An antibody that is to hold this pilin must cope with a surface that offers mixed chemistry at close quarters. Strands and loops bring basic side chains, acidic side chains, small residues and greasy patches together, so a binder must answer charge with opposite charge and still bury hydrophobic surface nearby. The target is a pilin from Vibrionaceae, one of the proteins from which bacteria build surface fibers called pili, and the sequence used may be a single domain of it. Each effect described here rests on an interface score from a structure prediction model, and the structures too are computed, not measured.

Target pilin: MNEWKKGLVLFSAMLSPLAMADWQVDVNFEIDRAGKHQRAQSSVSLIPGEETILFENSQQHGVLIGKAELLEVTADEVKISLLIQEQCSDGKWRTIMSPVVQAGLNAPTSIECANTQRDELASLKVEITSV
Starting antibody Fv, VH then VL: VH: DVQLQESGPSLVKPSQTLSLTCSVTGDVDPEDAWSWIRKFPGNRLEYMGYVYDDGDATYNPSLKSRISITRDTSKNQYYLDLNSVTTEDTATYYCANYKGTYWGQGTLVTVSA VL: DIVLTQSPATLSVTPGNSVSLSCRASQSVINVLHWYQQKSHESPRLLIKYASQRLSGIPSRFRGRGRGTRFRLSINSVETEDFGMYFCQQRMFGSTTFGGGTKLEIK

This is the structural model for those sequences.
């Protein structure tokens, strides 16, 4: 009985390359600070459970960094933690956005927020694909 | 406080360039930007664009092919150039800061042959 | 392009009564919606920023509310100095547009 299933088990193991598929995230981040626009784009592969740098841009008033971590993968959805931060001149980090996105493959998601005390408006567009 | 004053011609012929100056006095916020807005007959407002203190400018897409907004920080002056004007560019032109808290008095510009 | 539609176009009111002006956006502007007043022969004046934040010196009878695509400006107990044009404005990522305006006039 079990030896009859060897061929089926090998076939199932050979079909499991989908469980080793790379997850690619496409990110478009945009921030408006009292009329000054800044953008960052990235397309990176994610490894489940590992924090990945999406982008790191040096600017006159600080460093803008985007990070992502793939938290959960199911057959048709993924759960991604994103973190957009700015390092100020004193070395301290300020969080601009920290969403958790649960989305299907090839399904763009857009998140927007406003910080009215700083005259900041931020937009994060995220799309996940498998390769 | 901040005061803004528009200056320039009140009459421009079709196909010419409309050139206006905004002169700014007072305690200017260095993190602000400076805008041009116009009011057509019939009370419709149109936002034309703005310029940041480093010279970075953003324009209304409908005007992008013929508008230029520039500045001279040594004079605290901001300039609007609108090329190839027609009678439909007849309006009252305002300068304002981006945040909209300070406005000039406005200047009527008529485009007529 | 984000279109702002203001209604009504004209609003006639007796001083002392309260009114509400509408601004509708063709897509979400979150709370990045501002209200201006323009009286005859004057420049526009910013009344309310970010949907609900009154500027210093603006009377408390002016109140703004809304989020997303639907916004209102209320004026409790309209005074004679309140008559004029009212415009909404959005400033989403350099896409700045005005509504067509509401004229507030004496009944």
């Amino acid at each position: 009985m079990n030896e009859w299933k060897k061929g089926l088990v090998l076939f199932s193991a050979m079909l499991s390359p989908l469980a080793m598929a790379d997850w690619q995230v496409d990110v478009n981040f945009e921030i408006d600070r009292a009329g000054k626009h800044q953008r960052a784009q990235s397309s990176v592969s994610l490894i489940p459970g590992e924090e990945t740098i999406l982008f790191e841009n040096s600017q006159q008033h600080g460093v803008l960094i985007g990070k992502a971590e793939l938290l959960e993968v199911t057959a048709d959805e993924v759960k991604i933690s994103l973190l957009i931060q700015e390092q100020c001149s004193d070395g301290k980090w300020r969080t601009i956005m920290s969403p958790v996105v649960q989305a299907g493959l090839n399904a763009p998601t857009s998140i927007e927020c406003a910080n009215t005390q700083r005259d900041e408006l931020a937009s994060l567009k995220v799309e996940i694909t498998s390769v | 406080d901040v005061q803004l004053q528009e200056s320039g011609p009140s009459l421009v012929k079709p196909s010419q360039t409309l050139s206006l100056t905004c002169s700014v006095t007072g305690d200017v916020d260095p993190e602000d930007a400076w805008s041009w807005i116009r009011k057509f007959p019939g009370n419709r407002l149109e936002y034309m664009g703005y310029v940041y203190d480093d010279g970075d400018a953003t324009y209304n897409p409908s005007l992008k092919s013929r508008i230029s907004i520039t500045r001279d920080t040594s004079k605290n002056q901001y300039y609007l150039d609108l090329n190839s004007v027609t009678t439909e560019d007849t309006a009252t032109y305002y300068c304002a800061n981006y945040k909209g808290t300070y406005w000039g008095q406005g200047t009527l510009v008529t485009v007529s042959a | 392009d984000i279109v702002l539609t203001q209604s009504p176009a004209t609003l006639s009111v007796t001083p002392g009564n309260s009114v509400s002006l509408s601004c509708r956006a063709s897509q979400s502007v979150i709370n990045v919606l501002h209200w201006y007043q323009q009286k005859s022969h004057e420049s526009p004046r910013l009344l309310i920023k970010y949907a609900s934040q009154r500027l210093s010196g603006i009377p408390s009878r002016f109140r703004g509310r809304g989020r997303g695509t639907r916004f209102r400006l209320s004026i409790n107990s309209v005074e004679t100095e309140d008559f004029g044009m009212y415009f909404c404005q959005q400033r989403m990522f350099g896409s700045t547009t005005f509504g067509g305006g509401t004229k507030l006039e004496i009944k």

Numbering runs sequentially along each chain. In the starting model, VH faced the target's A34, G35 and K36. VH Y50 hydrogen-bonded to the backbone of G35, Y52 lay against K36, and D54 and D56 formed salt bridges with that lysine, while K99 paired with the target's D119. VL covered the greasier side: F93 spread over a strand region around L121 and A122, I30 sat against E112, C113 and L121, and Y50 met T116 and D119. Each variant below was built on the baseline, the best design up to that point.

The first variant joined two edits, Y52W in CDR-H2 of VH + Y98H in CDR-H3 of VH. Taken together, they may well bind the target far less tightly than the baseline, by the model's prediction. Y52 had rested on K36, and Y98 on A34 and G35. Neither new side chain could be placed with confidence, so there were no replacement contacts to read. Tryptophan's extra bulk may have fitted poorly beside K36, but the two edits cannot be separated. The baseline stayed as it was.

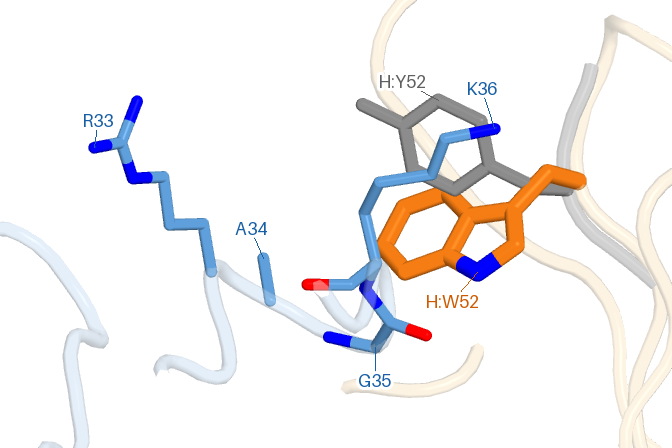
VH Y52W laid onto the earlier design's pose, with the old side chain in gray, the new one in orange and target residues R33, A34, G35 and K36 in blue. In every panel, a dashed line is a polar contact in that particular model; the text follows the consensus of the predictions, so the two can differ.

Next came a single edit in CDR-L2, VL Y50K. Following Y50K, predicted binding to the target was greatly reduced. The tyrosine had lain against T116 and hydrogen-bonded to D119; the lysine had no reliable placement in the model. Its positive charge might have been expected to suit D119, so the likelier cost was the loss of the aromatic ring that covered T116. VL Y50 was kept.

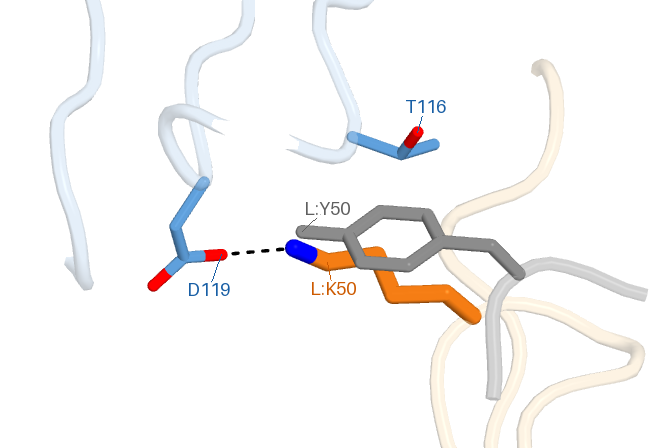
VL Y50K beside target residues T116 and D119.

The third variant returned to CDR-H2 with VH Y52D. Variant Y52D, scored against the target: a predicted gain in affinity. D52 still lay against K36, as the tyrosine had. Around it, D53 gained both packing and a salt bridge with K36, K99 gained packing on D119, and D56 lost its salt bridge with K36. An added negative charge beside a lysine is a plausible reason for the gain. Y52D was carried forward into the baseline.

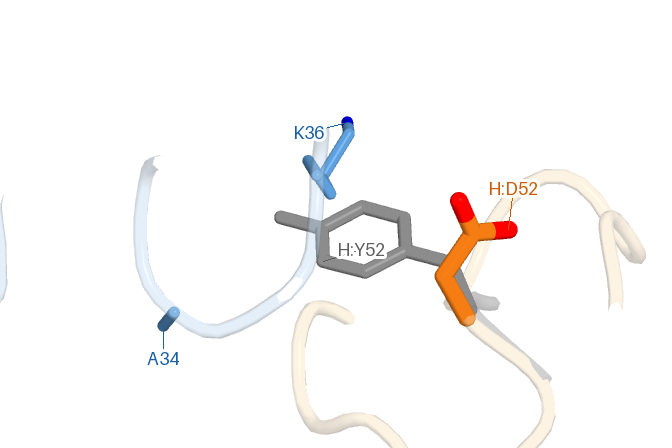
VH Y52D beside target residues A34 and K36.

Position 52 was then changed again, with VH D52W + VL R91N, the second edit lying in CDR-L3. What this pair produces, where the target is concerned, is predicted to be much weaker binding. D52 had rested on K36, and R91 had made only slight contact with D32 and L121. The model gave no dependable position for either replacement. Both edits removed a charge that lay near an opposite one on the target, which may have contributed, though their shares are unknown. The baseline kept D52 and R91.

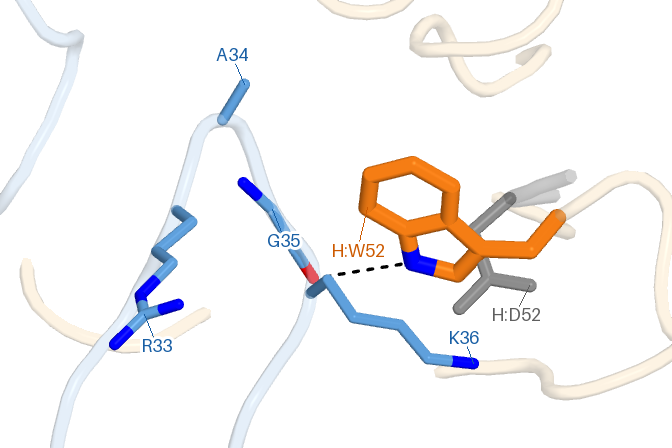
VH D52W beside target residues R33, A34, G35 and K36.

The next variant tested VL position 91 by itself, with R91Y. Taken alone, the R91Y variant may well bind the target less tightly than the baseline, according to the prediction. The arginine had grazed D32 and L121; the tyrosine grazed only L121. Across the interface, VH D53 also lost its packing on K36. Arginine's positive charge near the acidic D32 may have been worth more than its light contact suggested. R91 remained.

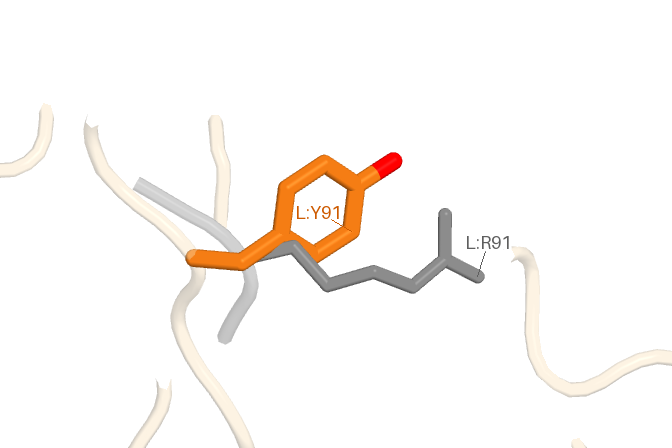
VL R91Y, with no target residue close enough to be drawn.

Another CDR-L3 edit followed, VL F93V. Following F93V, binding to the target was reduced, the model predicted. Phenylalanine had covered E30, D32, L121, A122 and S123; valine kept E30, L121 and S123 but lost D32 and A122. VH Y98 gained a hydrogen bond to D32, while VH K99 lost its packing on D119 and VL V32 its packing on L121. Valine is hydrophobic but smaller, so it probably buried less of this surface. F93 stayed in the baseline.

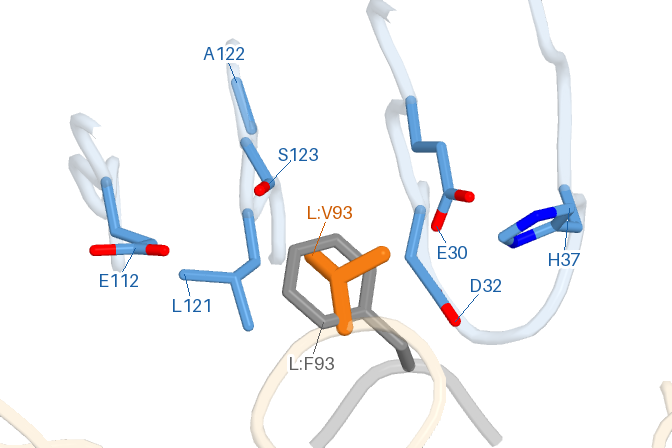
VL F93V beside target residues E30, D32, H37, E112, L121, A122 and S123.

The same position was edited again in a pair, VH D53N + VL F93P. Variant D53N + F93P, scored against the target: a large predicted loss in affinity. D53 had both packed on and paired with K36, and F93 had its broad hydrophobic footprint. Neither replacement was modelled confidently. Asparagine lacks aspartate's charge and proline lacks phenylalanine's ring, so either edit could have hurt, and the result does not divide the blame. Neither was kept.

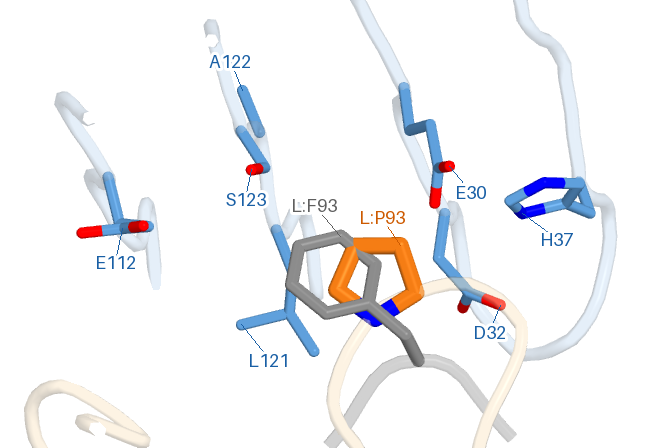
VL F93P beside target residues E30, D32, H37, E112, L121, A122 and S123.

The next variant combined VL I30T, in CDR-L1, with VL R91Y. What I30T + R91Y produces, where the target is concerned, is predicted to be far weaker binding. I30 had packed on E112 and C113. No trustworthy contacts could be assigned to T30 or Y91. R91Y by itself had cost less than this pair, which suggests that I30T added to the damage, perhaps because threonine is more polar than isoleucine. The baseline retained I30 and R91.

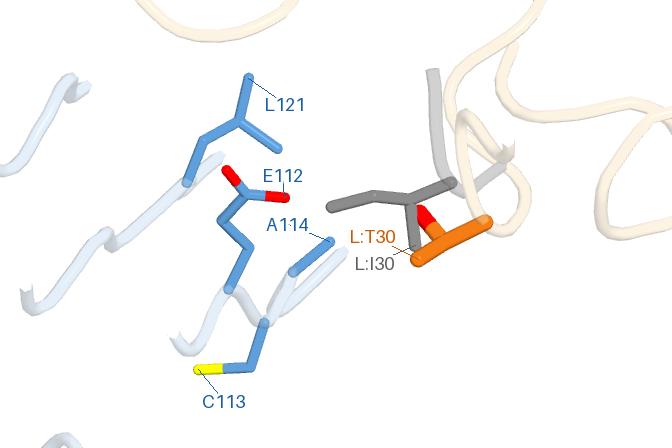
VL I30T beside target residues E112, C113, A114 and L121.

VL F93H then put a different ring at position 93. Taken alone, the F93H variant may well bind the target far less tightly than the baseline, in the model's estimate. The phenylalanine's contacts ran from E30 and D32 to L121, A122 and S123, whereas the histidine's position was too uncertain to interpret. Histidine is aromatic but much more polar, a likely drawback against L121 and A122. F93 was again retained.

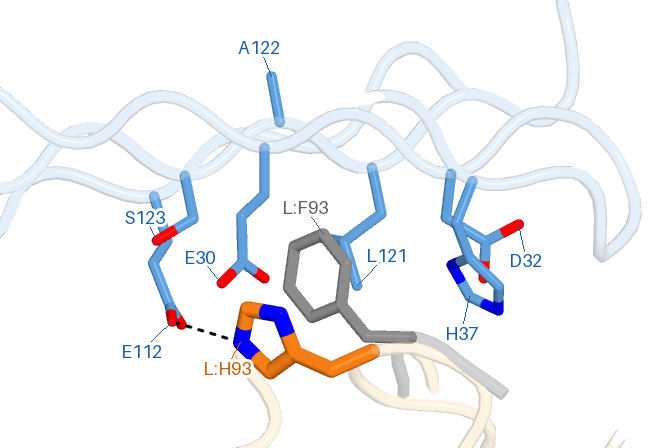
VL F93H beside target residues E30, D32, H37, E112, L121, A122 and S123.

The following variant changed two tyrosines that share a number on different chains, VH Y50V + VL Y50L. Following these edits, predicted binding to the target was strongly reduced. VH Y50 had packed on G35 and hydrogen-bonded to its backbone; VL Y50 had packed on T116 and hydrogen-bonded to D119. The model was unsure where both new side chains lay. Valine and leucine have no side-chain hydrogen-bonding group, so both polar contacts were at risk, though neither edit can be blamed alone. Both tyrosines stayed.

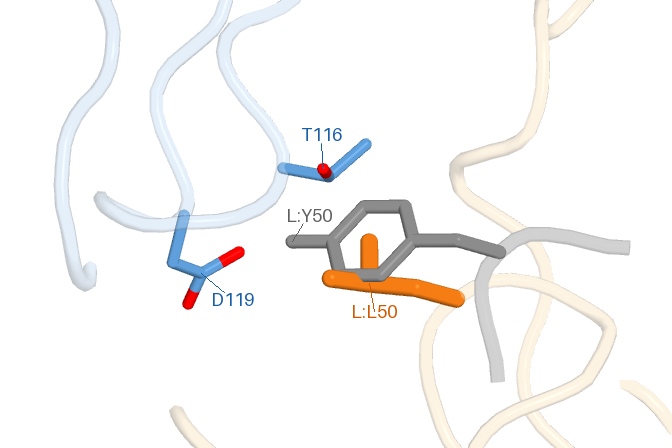
VL Y50L beside target residues T116 and D119.

VH K99R, in CDR-H3, was next tried with VL N31P, in CDR-L1. Variant K99R + N31P, scored against the target: no clear change in predicted affinity. K99 had packed on D119 and formed a salt bridge with it, but R99 only brushed it. N31 had slight contact with A114 and T116, and P31 had none that held. VH D53 also lost its packing on K36. With contacts lost and none gained, the interface does not explain the level result. The baseline was unchanged.

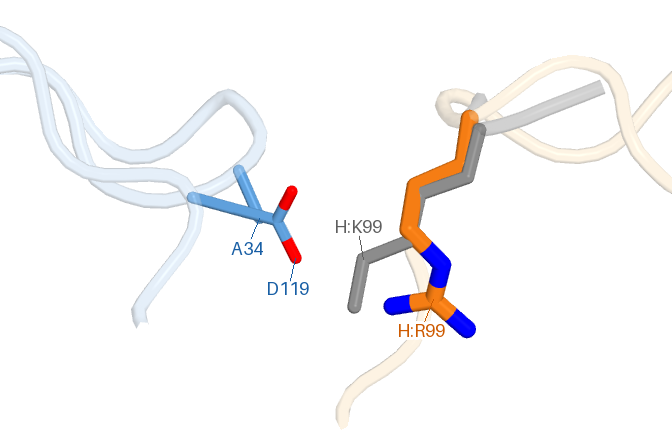
VH K99R beside target residues A34 and D119.

Two CDR-H2 edits were then made together, VH Y50H + VH T58Y. What Y50H + T58Y produces, where the target is concerned, is predicted to be tighter binding. H50 kept the packing on G35 and the hydrogen bond to its backbone. T58 had made no lasting contact, while Y58 packed on H37 and hydrogen-bonded to its backbone. VH D53 lost packing on K36, and VL I30 lost packing on C113. The new contact from Y58 is a reasonable source of the gain, but the pair does not isolate it. Both edits entered the baseline.

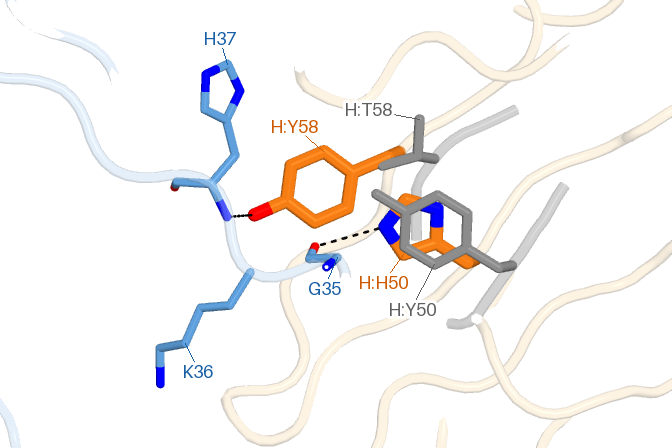
VH Y50H and T58Y beside target residues G35, K36 and H37.

K99R returned on this new baseline, now with VL T96H in CDR-L3. Taken together, K99R + T96H may well bind the target more tightly than the baseline, the model indicated. R99 kept the salt bridge with D119 but not the packing. Position 96 had no steady target contact before or after. Elsewhere, VH Y98 gained a hydrogen bond to D32, VL I30 regained packing on C113 and VL F93 packed on I31, while VL V32 lost L121. These gains may account for the result, but which edit brought them is unclear. Both were carried forward.

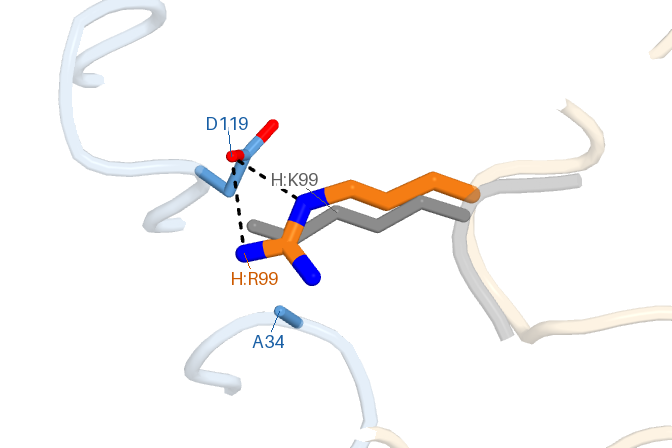
VH K99R beside target residues A34 and D119.

The next variant removed two acids from CDR-H2, VH D52Q + VH D54S. Following D52Q + D54S, binding to the target was reduced, as predicted. Q52 touched G35 as well as K36, but S54 made no steady contact where D54 had formed a salt bridge with K36. Losing two negative charges near a lysine is the simplest explanation, with the shares unresolved. The baseline kept both aspartates.

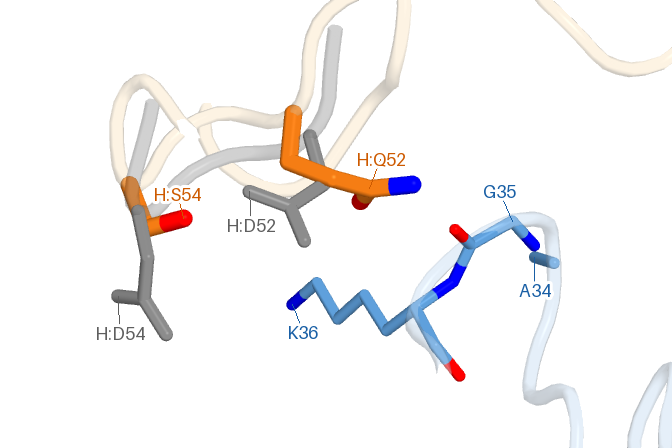
VH D52Q and D54S beside target residues A34, G35 and K36.

VH H50Y + VL V29I restored the original tyrosine in CDR-H2 and added an edit in CDR-L1. Variant H50Y + V29I, scored against the target: a predicted loss in affinity. Y50 kept its contacts with G35 and gained a hydrogen bond to H37, but VH Y58 lost its bond to the H37 backbone. Position 29 touched nothing steadily in either form. The exchange of one H37 bond for another may have been unfavorable, but V29I cannot be excluded as a cause. H50 and V29 stayed.

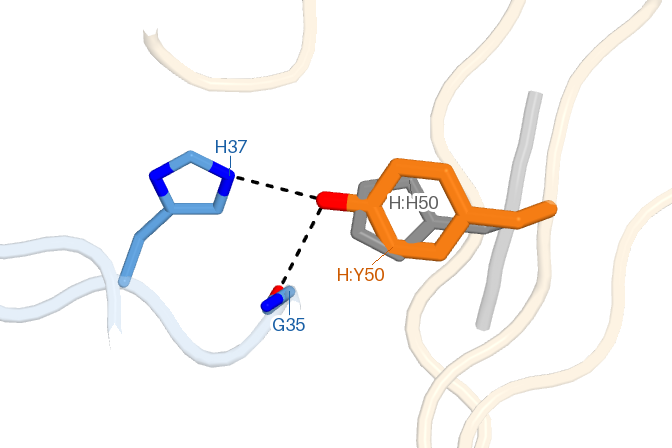
VH H50Y beside target residues G35 and H37.

A single edit, VH D53G, then stripped the side chain from one CDR-H2 acid. What D53G produces, where the target is concerned, is predicted to be essentially unaltered binding. The salt bridge from D53 to K36 disappeared, and R99 gained packing on D119. D54 still paired with K36, so the lost charge may have been partly redundant. The baseline kept D53.

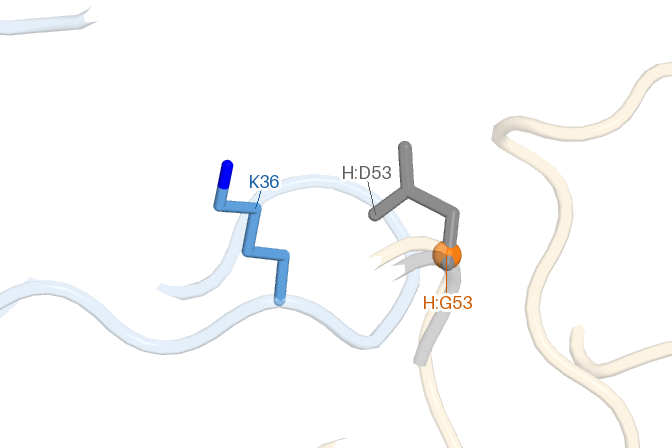
VH D53G beside target residue K36.

Another pair spanned both chains, VH Y98R, in CDR-H3, + VL Q53H, in CDR-L2. Taken together, these edits may well bind the target less tightly than the baseline, on the model's evidence. R98 kept its packing on A34 and G35 and exchanged a hydrogen bond with D32 for a salt bridge. H53 only skimmed T116, where Q53 had formed a hydrogen bond. That lost bond may have mattered, but the pair leaves the cause open. Neither edit was adopted.

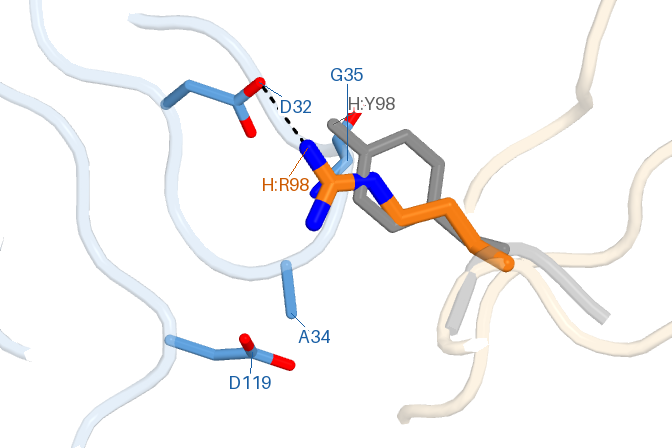
VH Y98R beside target residues D32, A34, G35 and D119.

The best design overall was therefore the variant that added K99R + T96H, which also carried Y52D, Y50H and T58Y. It was predicted to bind far better than the starting antibody, with moderate confidence in its modelled interface.

Final antibody Fv, VH then VL: VH: DVQLQESGPSLVKPSQTLSLTCSVTGDVDPEDAWSWIRKFPGNRLEYMGHVDDDGDAYYNPSLKSRISITRDTSKNQYYLDLNSVTTEDTATYYCANYRGTYWGQGTLVTVSA VL: DIVLTQSPATLSVTPGNSVSLSCRASQSVINVLHWYQQKSHESPRLLIKYASQRLSGIPSRFRGRGRGTRFRLSINSVETEDFGMYFCQQRMFGSHTFGGGTKLEIK

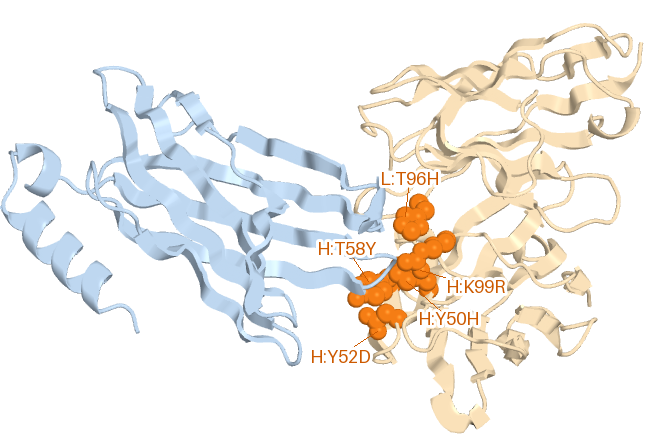
The whole final complex, with the target in pale blue, the binder in pale orange and the side chains that differ from the start as orange spheres.

For this target, the predictions favor a VH that brings negative charge to K36. Aspartate at VH 52 has the clearest support, because Y52D improved the score alone; tryptophan there fared badly, though only in pairs. D54 probably helps, while D53 appeared dispensable by itself. At VH 50, a side chain able to hydrogen-bond to the G35 backbone seems useful, with histidine tentatively ahead of tyrosine. Tyrosine at VH 58 is promising for reaching H37, but was tested only beside Y50H. VH 99 suits a positive charge facing D119, and any advantage of arginine over lysine is unproven.

On VL, the predictions favor a large, nonpolar aromatic at position 93: valine and histidine each scored worse alone. Position 50 wants tyrosine, which combines a ring over T116 with a hydrogen bond to D119; lysine alone was much worse. Arginine at 91 is better kept than changed to tyrosine, and a hydrophobic residue at 30 looks preferable to threonine. The main things to avoid are stripping acids from around K36 in combination, and shrinking or polarizing the VL surface that covers L121 and A122.